The target is a putative gamma-glutamylcyclotransferase from Mortierellaceae.

Target sequence: MTDPHPCFFYGSLMSTRVLNSVTRPGPEANLYTVPAAIRGYVRYSYHNEPYPGMIATKEEGCIVEGLLVFGHSLMDRFRLDQFEGSEYTREILSVKVLAPVPGDFNVMNGKKPLAAGDVIQSYVYVFTGPHAHLDQSRPWDYEAFKRDHLELWMSTSSDFV

Starting minibinder: MDLKNITEEQLLELFQDFLKGGATEEHKNFMLKIIKERGFSSELSDLVIEAYDKYVKKQAAAQ

The predicted pose of the binder on its target:
């Protein structure tokens, strides 16, 4: 069964390699991915780990860009929940799409097509663990993660090995 | 909870609770039994087995 909410990814799951290793989509998977952004949040590096945590902020103008994925199943959501673990909480938050979405994927809003700039509700894994686990002096950089950390992390972490 | 009418989503939520509280092989076998009795797909059984095995590996690595 397709989950009616899409999921917004702002960290390691923006990598198709990581996402597919977690959800293991079969040939019948029908997923749609679009760039997206969330307002009112900030993304910090996790201390001594290559992935980030995102927490709310009152600071004006804070935006986190990421990817919005439609079409995950209940089993996909369960695998994502298990992967994210206890320090992240799946919440329903407003996210702005930055590109068009075909109506067939927008199940929760009567299959209305979405235009760039439209806001919808999405699952988001917000960091709810101790703030001391985040390095709030070090914003997280996805391109640096891909270049410098992704391969080693996937080859060594118990989440993948 | 009414196990005769439990939905797939409710069943997976129950399994997540077992994993959070300390899942056992008995919990896994219970999940597989209900999946069979309810006539849910074999893919759901495969998910339960996989998730339990991953849980056990994580517990061993944390020692």
């Amino acid at each position: 069964m397709t989950d009616p909410h899409p999921c917004f990814f702002y960290g390691s799951l923006m990598s198709t390699r990581v996402l597919n290793s977690v959800t293991r989509p079969g040939p019948e998977a029908n997923l749609y991915t679009v760039p997206a952004a969330i307002r009112g949040y900030v993304r910090y590096s996790y201390h001594n780990e290559p992935y980030p945590g995102m927490i709310a902020t009152k600071e004006e103008g804070c935006i986190v860009e990421g990817l919005l994925v439609f079409g995950h199943s209940l089993m996909d959501r369960f695998r994502l929940d298990q992967f994210e673990g206890s320090e992240y909480t799946r919440e329903i938050l407003s996210v702005k799409v930055l590109a068009p979405v075909p109506g067939d994927f927008n199940v929760m809003n009567g299959k209305k097509p979405l235009a760039a700039g439209d806001v919808i509700q999405s699952y988001v894994y917000v960091f709810t663990g101790p703030h001391a686990h985040l390095d709030q002096s070090r914003p997280w950089d996805y391109e640096a993660f891909k270049r410098d950390h992704l391969e080693l992390w996937m080859s060594t972490s118990s989440d993948f090995v | 909870m009414d196990l005769k009418n439990i939905t797939e989503e409710q069943l997976l939520e129950l399994f997540q609770d077992f994993l959070k509280g300390g899942a056992t092989e008995e919990h896994k076998n219970f999940m597989l039994k209900i999946i069979k009795e309810r006539g849910f797909s074999s893919e759901l059984s495969d998910l339960v087995i996989e998730a339990y095995d991953k849980y056990v590996k994580k517990q061993a690595a944390a020692q």

Every structure and every change in binding we discuss is a computed prediction, not a measurement.

## Design 1: E9K and Q16E

We begin by swapping E9K and Q16E in the binder's first helix, and get a poorer predicted binder. In the starting sequence, E9 rests on the target's L74 and forms a salt bridge with its R77, while Q16 lies against target F78. Lysine would face R77 with a like charge, a plausible cost, but the new complex is too uncertain to confirm it.

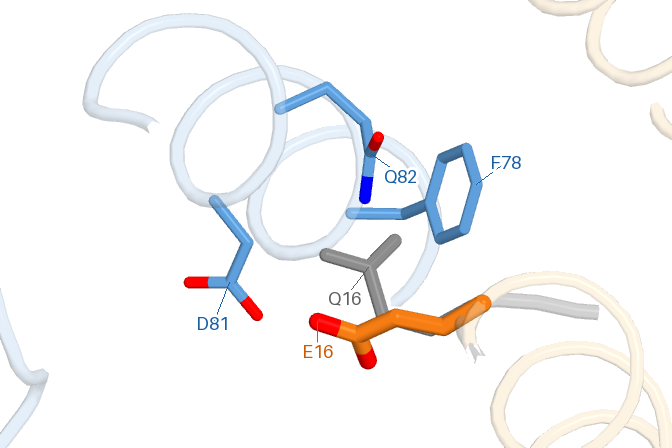
The Q16E swap near target F78, D81 and Q82, with the old side chain in gray, the new one in orange and target residues in blue. Here and below, any dashes link polar atoms that lie close in one sampled model; only those that persist from model to model count as bonds in the text.

## Design 2: L47M and K58R

L47M and K58R, both in the third helix, also give a poorer predicted binder. Binder L47 nestles against the target's M75, F78 and R79, and K58 pairs with D159 in a target loop. The swaps preserve greasiness and charge, so shape may matter, though the model offers no dependable pose to check.

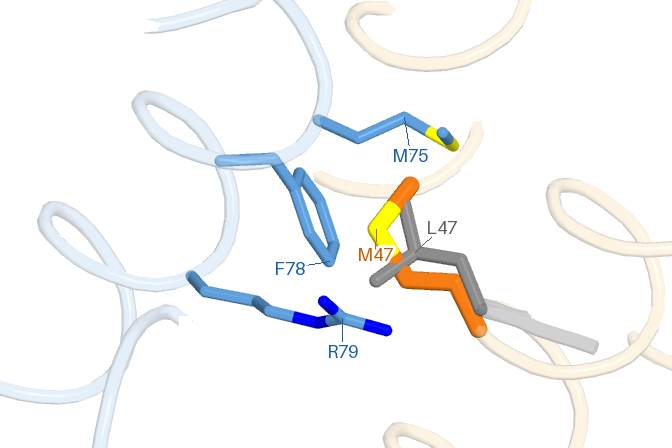
L47M beside target M75, F78 and R79.

## Design 3: D2S, Q16S, L47A and Y55W

Combining D2S, Q16S, L47A and Y55W makes a poorer predicted binder. In the parent sequence, D2 has no lasting target contact and Y55 only grazes target Q82. Both Q16 and L47 touch target F78, so shortening them could leave its ring less covered. The new placement is unreliable, and we cannot separate the swaps.

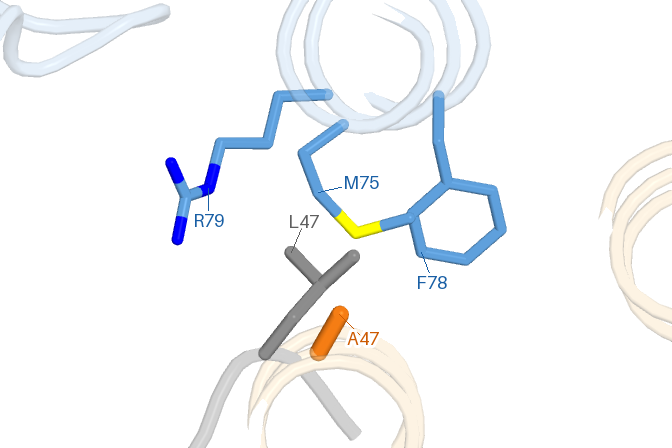
L47A with target M75, F78 and R79.

## Design 4: L12Y, L19F and E43A

With L12Y, L19F and E43A, we have a far poorer predicted binder. Binder L12 sits against target L74 and F78, L19 brushes F78 and Q82, and E43 leans on M75. Aromatic rings may crowd the space the leucines occupy, while alanine offers M75 less surface. Without a trustworthy pose, these remain guesses.

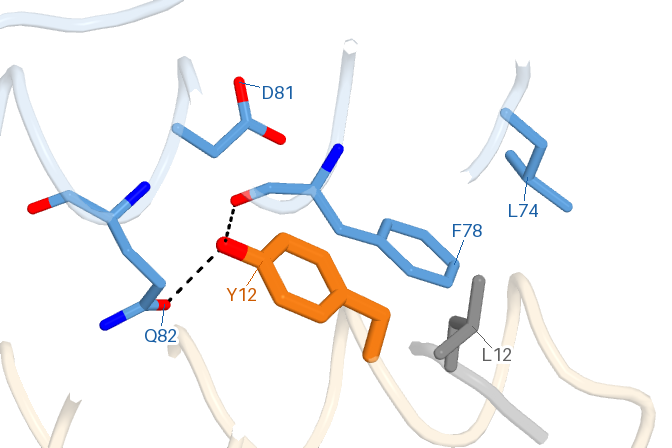
L12Y among target L74, F78, D81 and Q82.

## Design 5: L47V and E50L

The design carrying L47V and E50L is a poorer predicted binder. Valine has less reach than leucine toward target M75, F78 and R79, and leucine cannot replace the salt bridges from binder E50 to target R24 and R79. Either could matter, but the binding arrangement is unresolved. Our parent sequence is still the starting one.

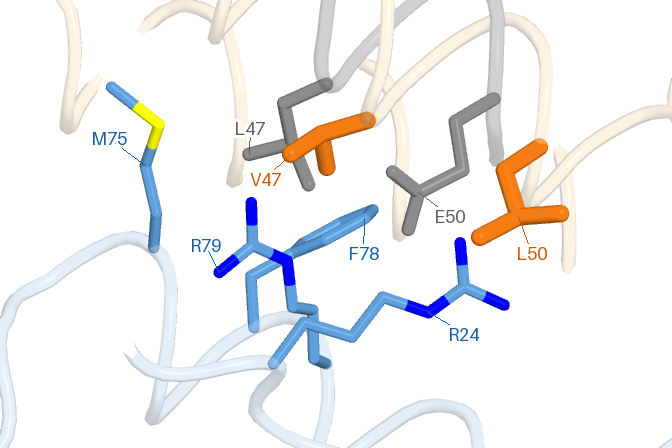
L47V and E50L facing target R24, M75, F78 and R79.

## Design 6: E13D and L44M

Next come E13D and L44M, which yield a far better predicted binder. Binder E13 has no regular partner, and D13 just reaches target R77. M44 lies against target M75, as the leucine does. Elsewhere, binder E9 gains packing on R77, and Q16 gains a hydrogen bond to the backbone of target F78. The binder may be settling more snugly, though such small changes hardly explain so large a gain. This becomes the parent sequence.

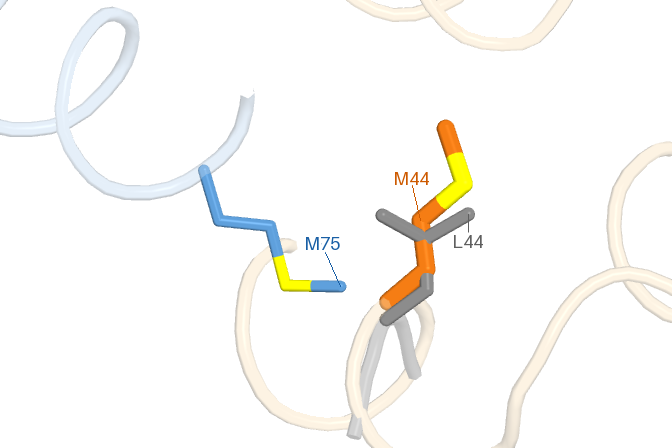
L44M next to target M75.

## Design 7: F18I and E43D

F18I together with E43D produces a better predicted binder. Binder position 18 makes no stable target contact with either side chain, and position 43 keeps touching target M75 with the shorter acid. Binder Q16 also comes to rest against target Q82. The contacts leave the cause unclear, and we carry both swaps forward.

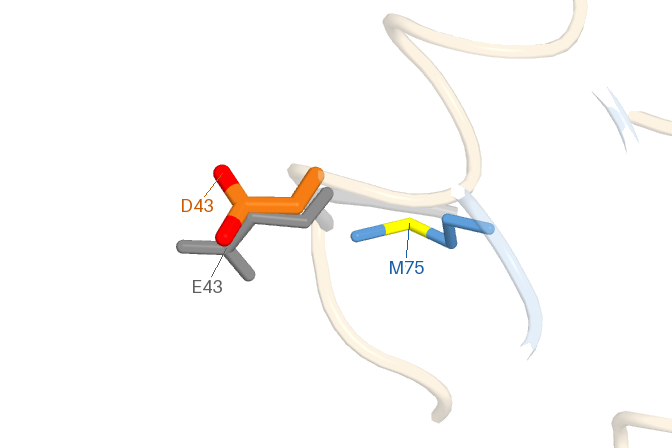
E43D alongside target M75.

## Design 8: F15T and A51E

Swapping in F15T and A51E leaves a far poorer predicted binder. Binder F15 and A51 meet target F78 from different helices. Threonine removes a broad hydrophobic surface, and glutamate brings bulk and charge to a spot that holds only a methyl group. Both plausibly disturb the fit around F78, although no reliable pose emerges.

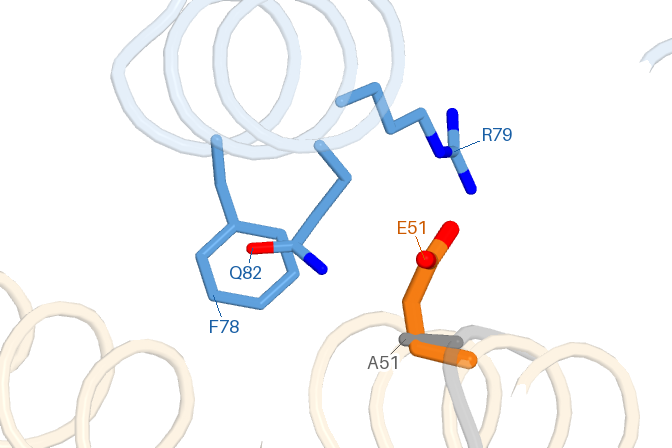
A51E near target F78, R79 and Q82.

## Design 9: Q16S and K20F

Now Q16S and K20F: the result is a poorer predicted binder. Binder Q16 lies along target F78, D81 and Q82 and hydrogen bonds to the F78 backbone. Serine still touches F78, but hydrogen bonds to Q82 instead. Where K20 has no settled contact, F20 reaches target Q82, G85 and S86. Binder A51 loses its backbone hydrogen bond to Q82. Added contact evidently does not guarantee a gain, and neither swap is kept.

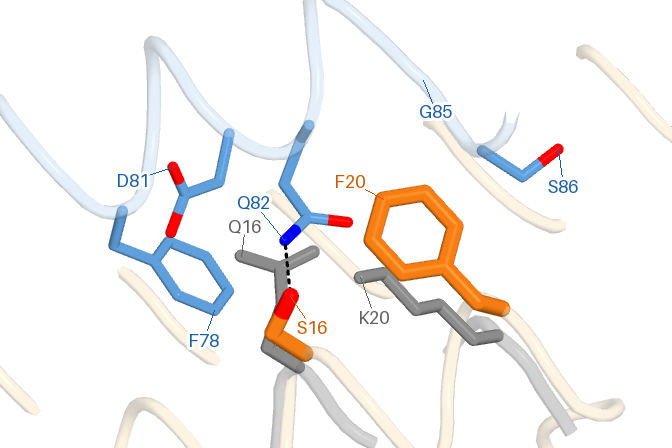
Q16S and K20F along target F78, D81, Q82, G85 and S86.

## Design 10: L11F, Q16S and S45A

L11F, Q16S and S45A make a better predicted binder. Binder S16 again touches target F78 and hydrogen bonds to Q82, and binder A51 again loses its bond to Q82, so those changes alone cannot explain the previous result. Positions 11 and 45 have no persistent target contact before or after, though binder M44 gains packing on target M75. Alanine favors helices and may steady the fold, but no swap is isolated. All three enter the parent sequence.

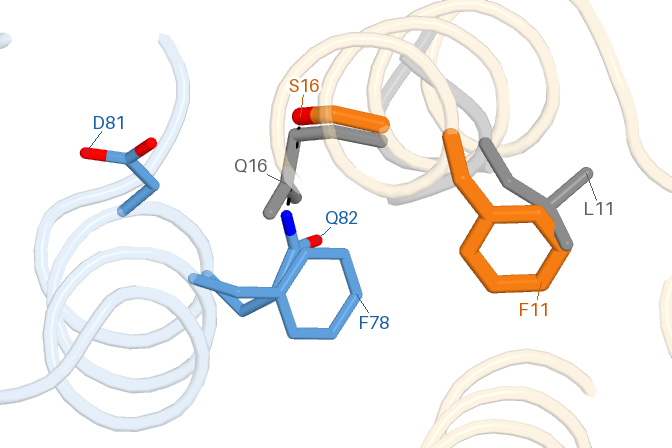
Q16S and L11F, shown with target F78, D81 and Q82.

## Design 11: E9D and L47F

From E9D and L47F we get a far poorer predicted binder, with no convincing placement on the target. Binder E9 lies on target L74 and R77 and pairs with the arginine's charge; aspartate keeps the acid but shortens its reach. Phenylalanine may fit badly where L47 meets target M75, F78 and R79. Smaller, larger and more flexible replacements for L47 have now all accompanied losses, suggesting that leucine's shape suits this spot.

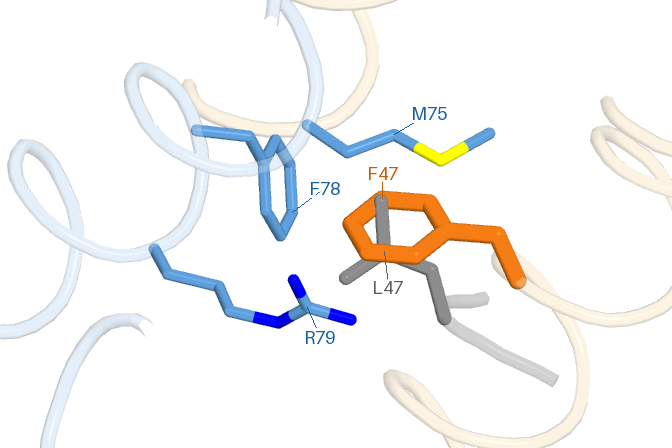
L47F against target M75, F78 and R79.

## Design 12: L12V and F15M

The pair L12V and F15M gives a far poorer predicted binder. Binder V12 retains target L74 and F78 but lacks the leucine's contact with M75, while M15 still touches F78. Binder S16 leaves F78 and Q82 to hydrogen bond with target D81, and D43 loses M75. Binder D13 gains a salt bridge to target R90 but approaches the like-charged D81. Perhaps the slimmer side chains let the binder slip on the hydrophobic patch.

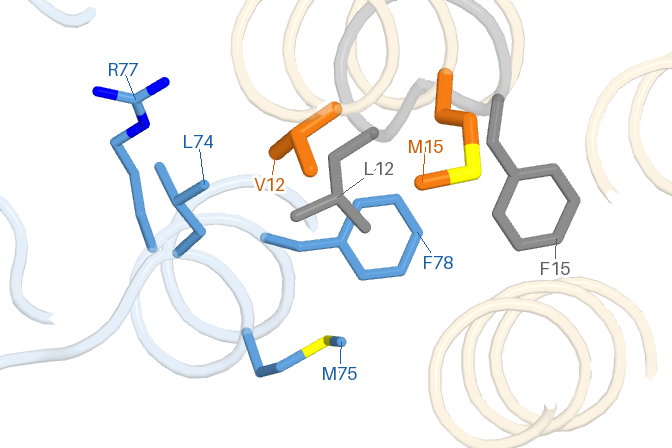
L12V and F15M with target L74, M75, R77 and F78.

## Design 13: E8M, L12F, S16A and A51D

Taken together, E8M, L12F, S16A and A51D amount to a far poorer predicted binder. Binder position 8 only skims target M1 and L74 either way, and F12 keeps the leucine's partners. A16 loses the hydrogen bond to target Q82 and scarcely meets F78. D51 trades F78 for packing and a salt bridge with target R79. Meanwhile, binder E9 stops packing on target L74 and R77, and D13 loses a salt bridge to R77. The new charge pair apparently cannot repay these losses.

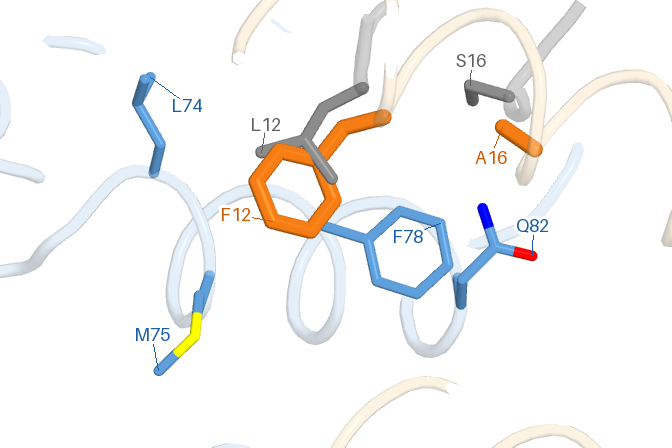
L12F and S16A near target L74, M75, F78 and Q82.

## Design 14: S16K, K20F, M31A and D53E

With S16K, K20F, M31A and D53E, the design is a better predicted binder. Binder K16 gives up serine's hydrogen bond to target Q82, but lies along F78 and D81 and forms a salt bridge with D81. F20 covers the target loop at G85 and S86, which K20 does not engage. Binder positions 31 and 53 make no consistent target contact.

Binder D13 gains a salt bridge to target R90. There are possible costs too: binder L12 and M44 lose target M75, and binder E9, D13 and K16 sit near the like charges of target D3, D81 and R90, respectively. Since K20F also appears in the poorer Design 9, its value may depend on its neighbors. All four swaps join the parent sequence.

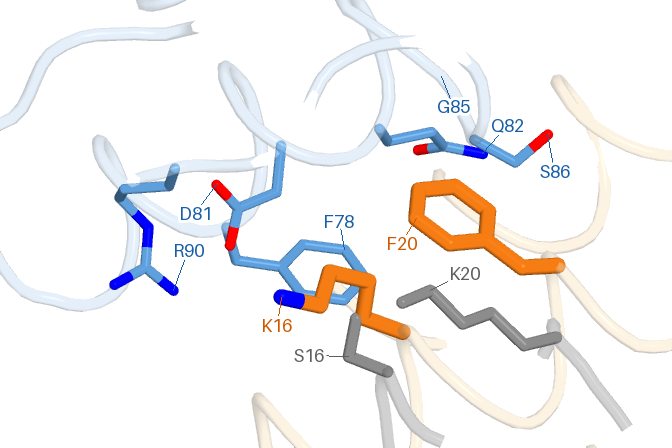
S16K and K20F beside target F78, D81, Q82, G85, S86 and R90.

## Design 15: L12F and E50F

Introducing L12F and E50F results in a far poorer predicted binder, whose position on the target is uncertain. A ring replaces the leucine against target L74 and F78, and another removes the acid that pairs with target R24 and R79. Every design that changes binder L12 or E50 has fared worse, which argues for keeping them, though none changes either alone.

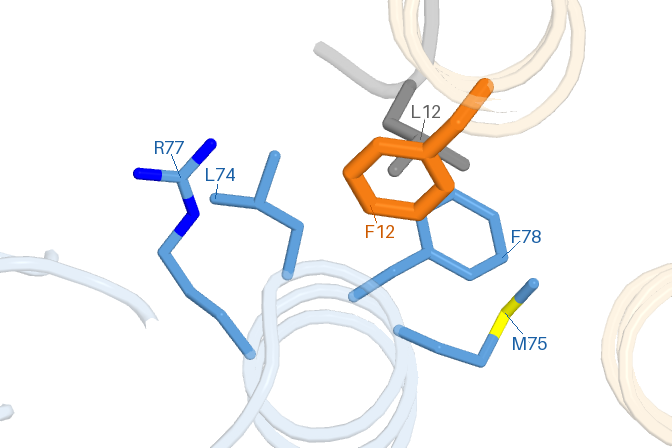
L12F among target L74, M75, R77 and F78.

## Design 16: I18W and F20K

A poorer predicted binder follows from I18W and F20K. Binder W18, like isoleucine, has no regular target partner, and K20 gives up the contact with target G85 and S86. Binder D13 loses its salt bridge to target R90. Binder M44 regains target M75, and E9 and D13 escape their like-charged neighbors, but that is not enough. Losing the loop contact may contribute, although tryptophan could also disturb the fold.

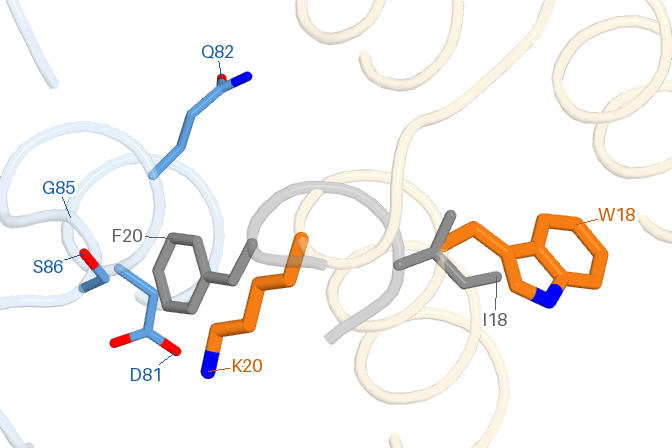
F20K and I18W, shown with target D81, Q82, G85 and S86.

## Design 17: L19H and F20Y

L19H with F20Y is a far poorer predicted binder. In the parent sequence, L19 rests on target F78 and F20 on G85 and S86. Both swaps add polar groups that might be buried without partners, but the modelled complex is too doubtful to tell.

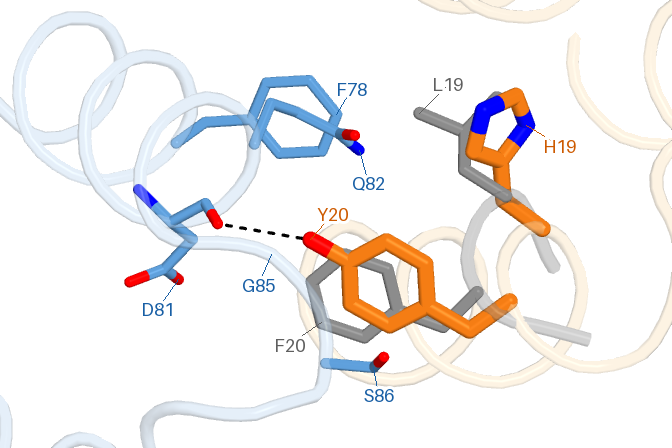
F20Y and L19H near target F78, D81, Q82, G85 and S86.

## What the target wants

The best overall is Design 14, a far better predicted binder than the start, with a confidently modelled interface. It carries L11F, E13D, Q16K, F18I, K20F, M31A, E43D, L44M, S45A and D53E.

Final sequence: MDLKNITEEQFLDLFKDILFGGATEEHKNFALKIIKERGFSSDMADLVIEAYEKYVKKQAAAQ

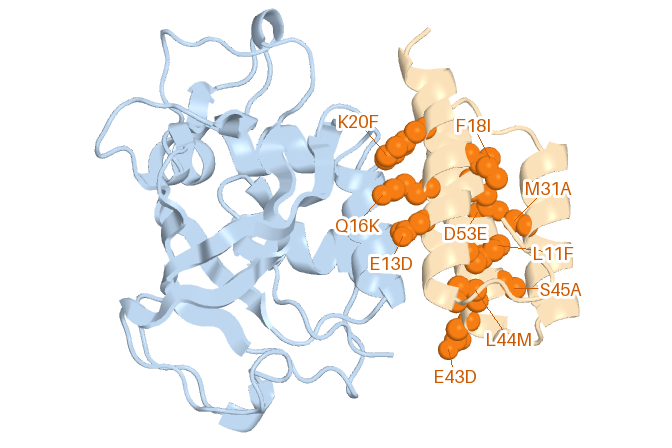
The final complex, with the target in pale blue, the binder in pale orange and side chains that differ from the start as orange spheres.

The predictions favor a close hydrophobic fit around the target helix bearing L74, M75 and F78. On the binder, that means leucines at 12, 19 and 47, phenylalanine at 15 and a small alanine at 51. Beside this core, they favor lysine at 16 to span target F78 and D81 and, in its company, phenylalanine at 20 over G85 and S86.

Around the edge, the favored design offers acids to the target's arginines: binder E9 to R77, D13 to R77 and R90, and E50 to R24 and R79. Binder D43 touches target M75, while K57 hydrogen bonds to the backbone of target V161 and K58 pairs with D159.

The predictions discourage resizing the core side chains, putting polar or charged groups in their place, and removing or shortening the acids at binder positions 9 and 50. Because every design changes several residues, these preferences are inferences from combinations, and whether any of these sequences really binds remains unknown.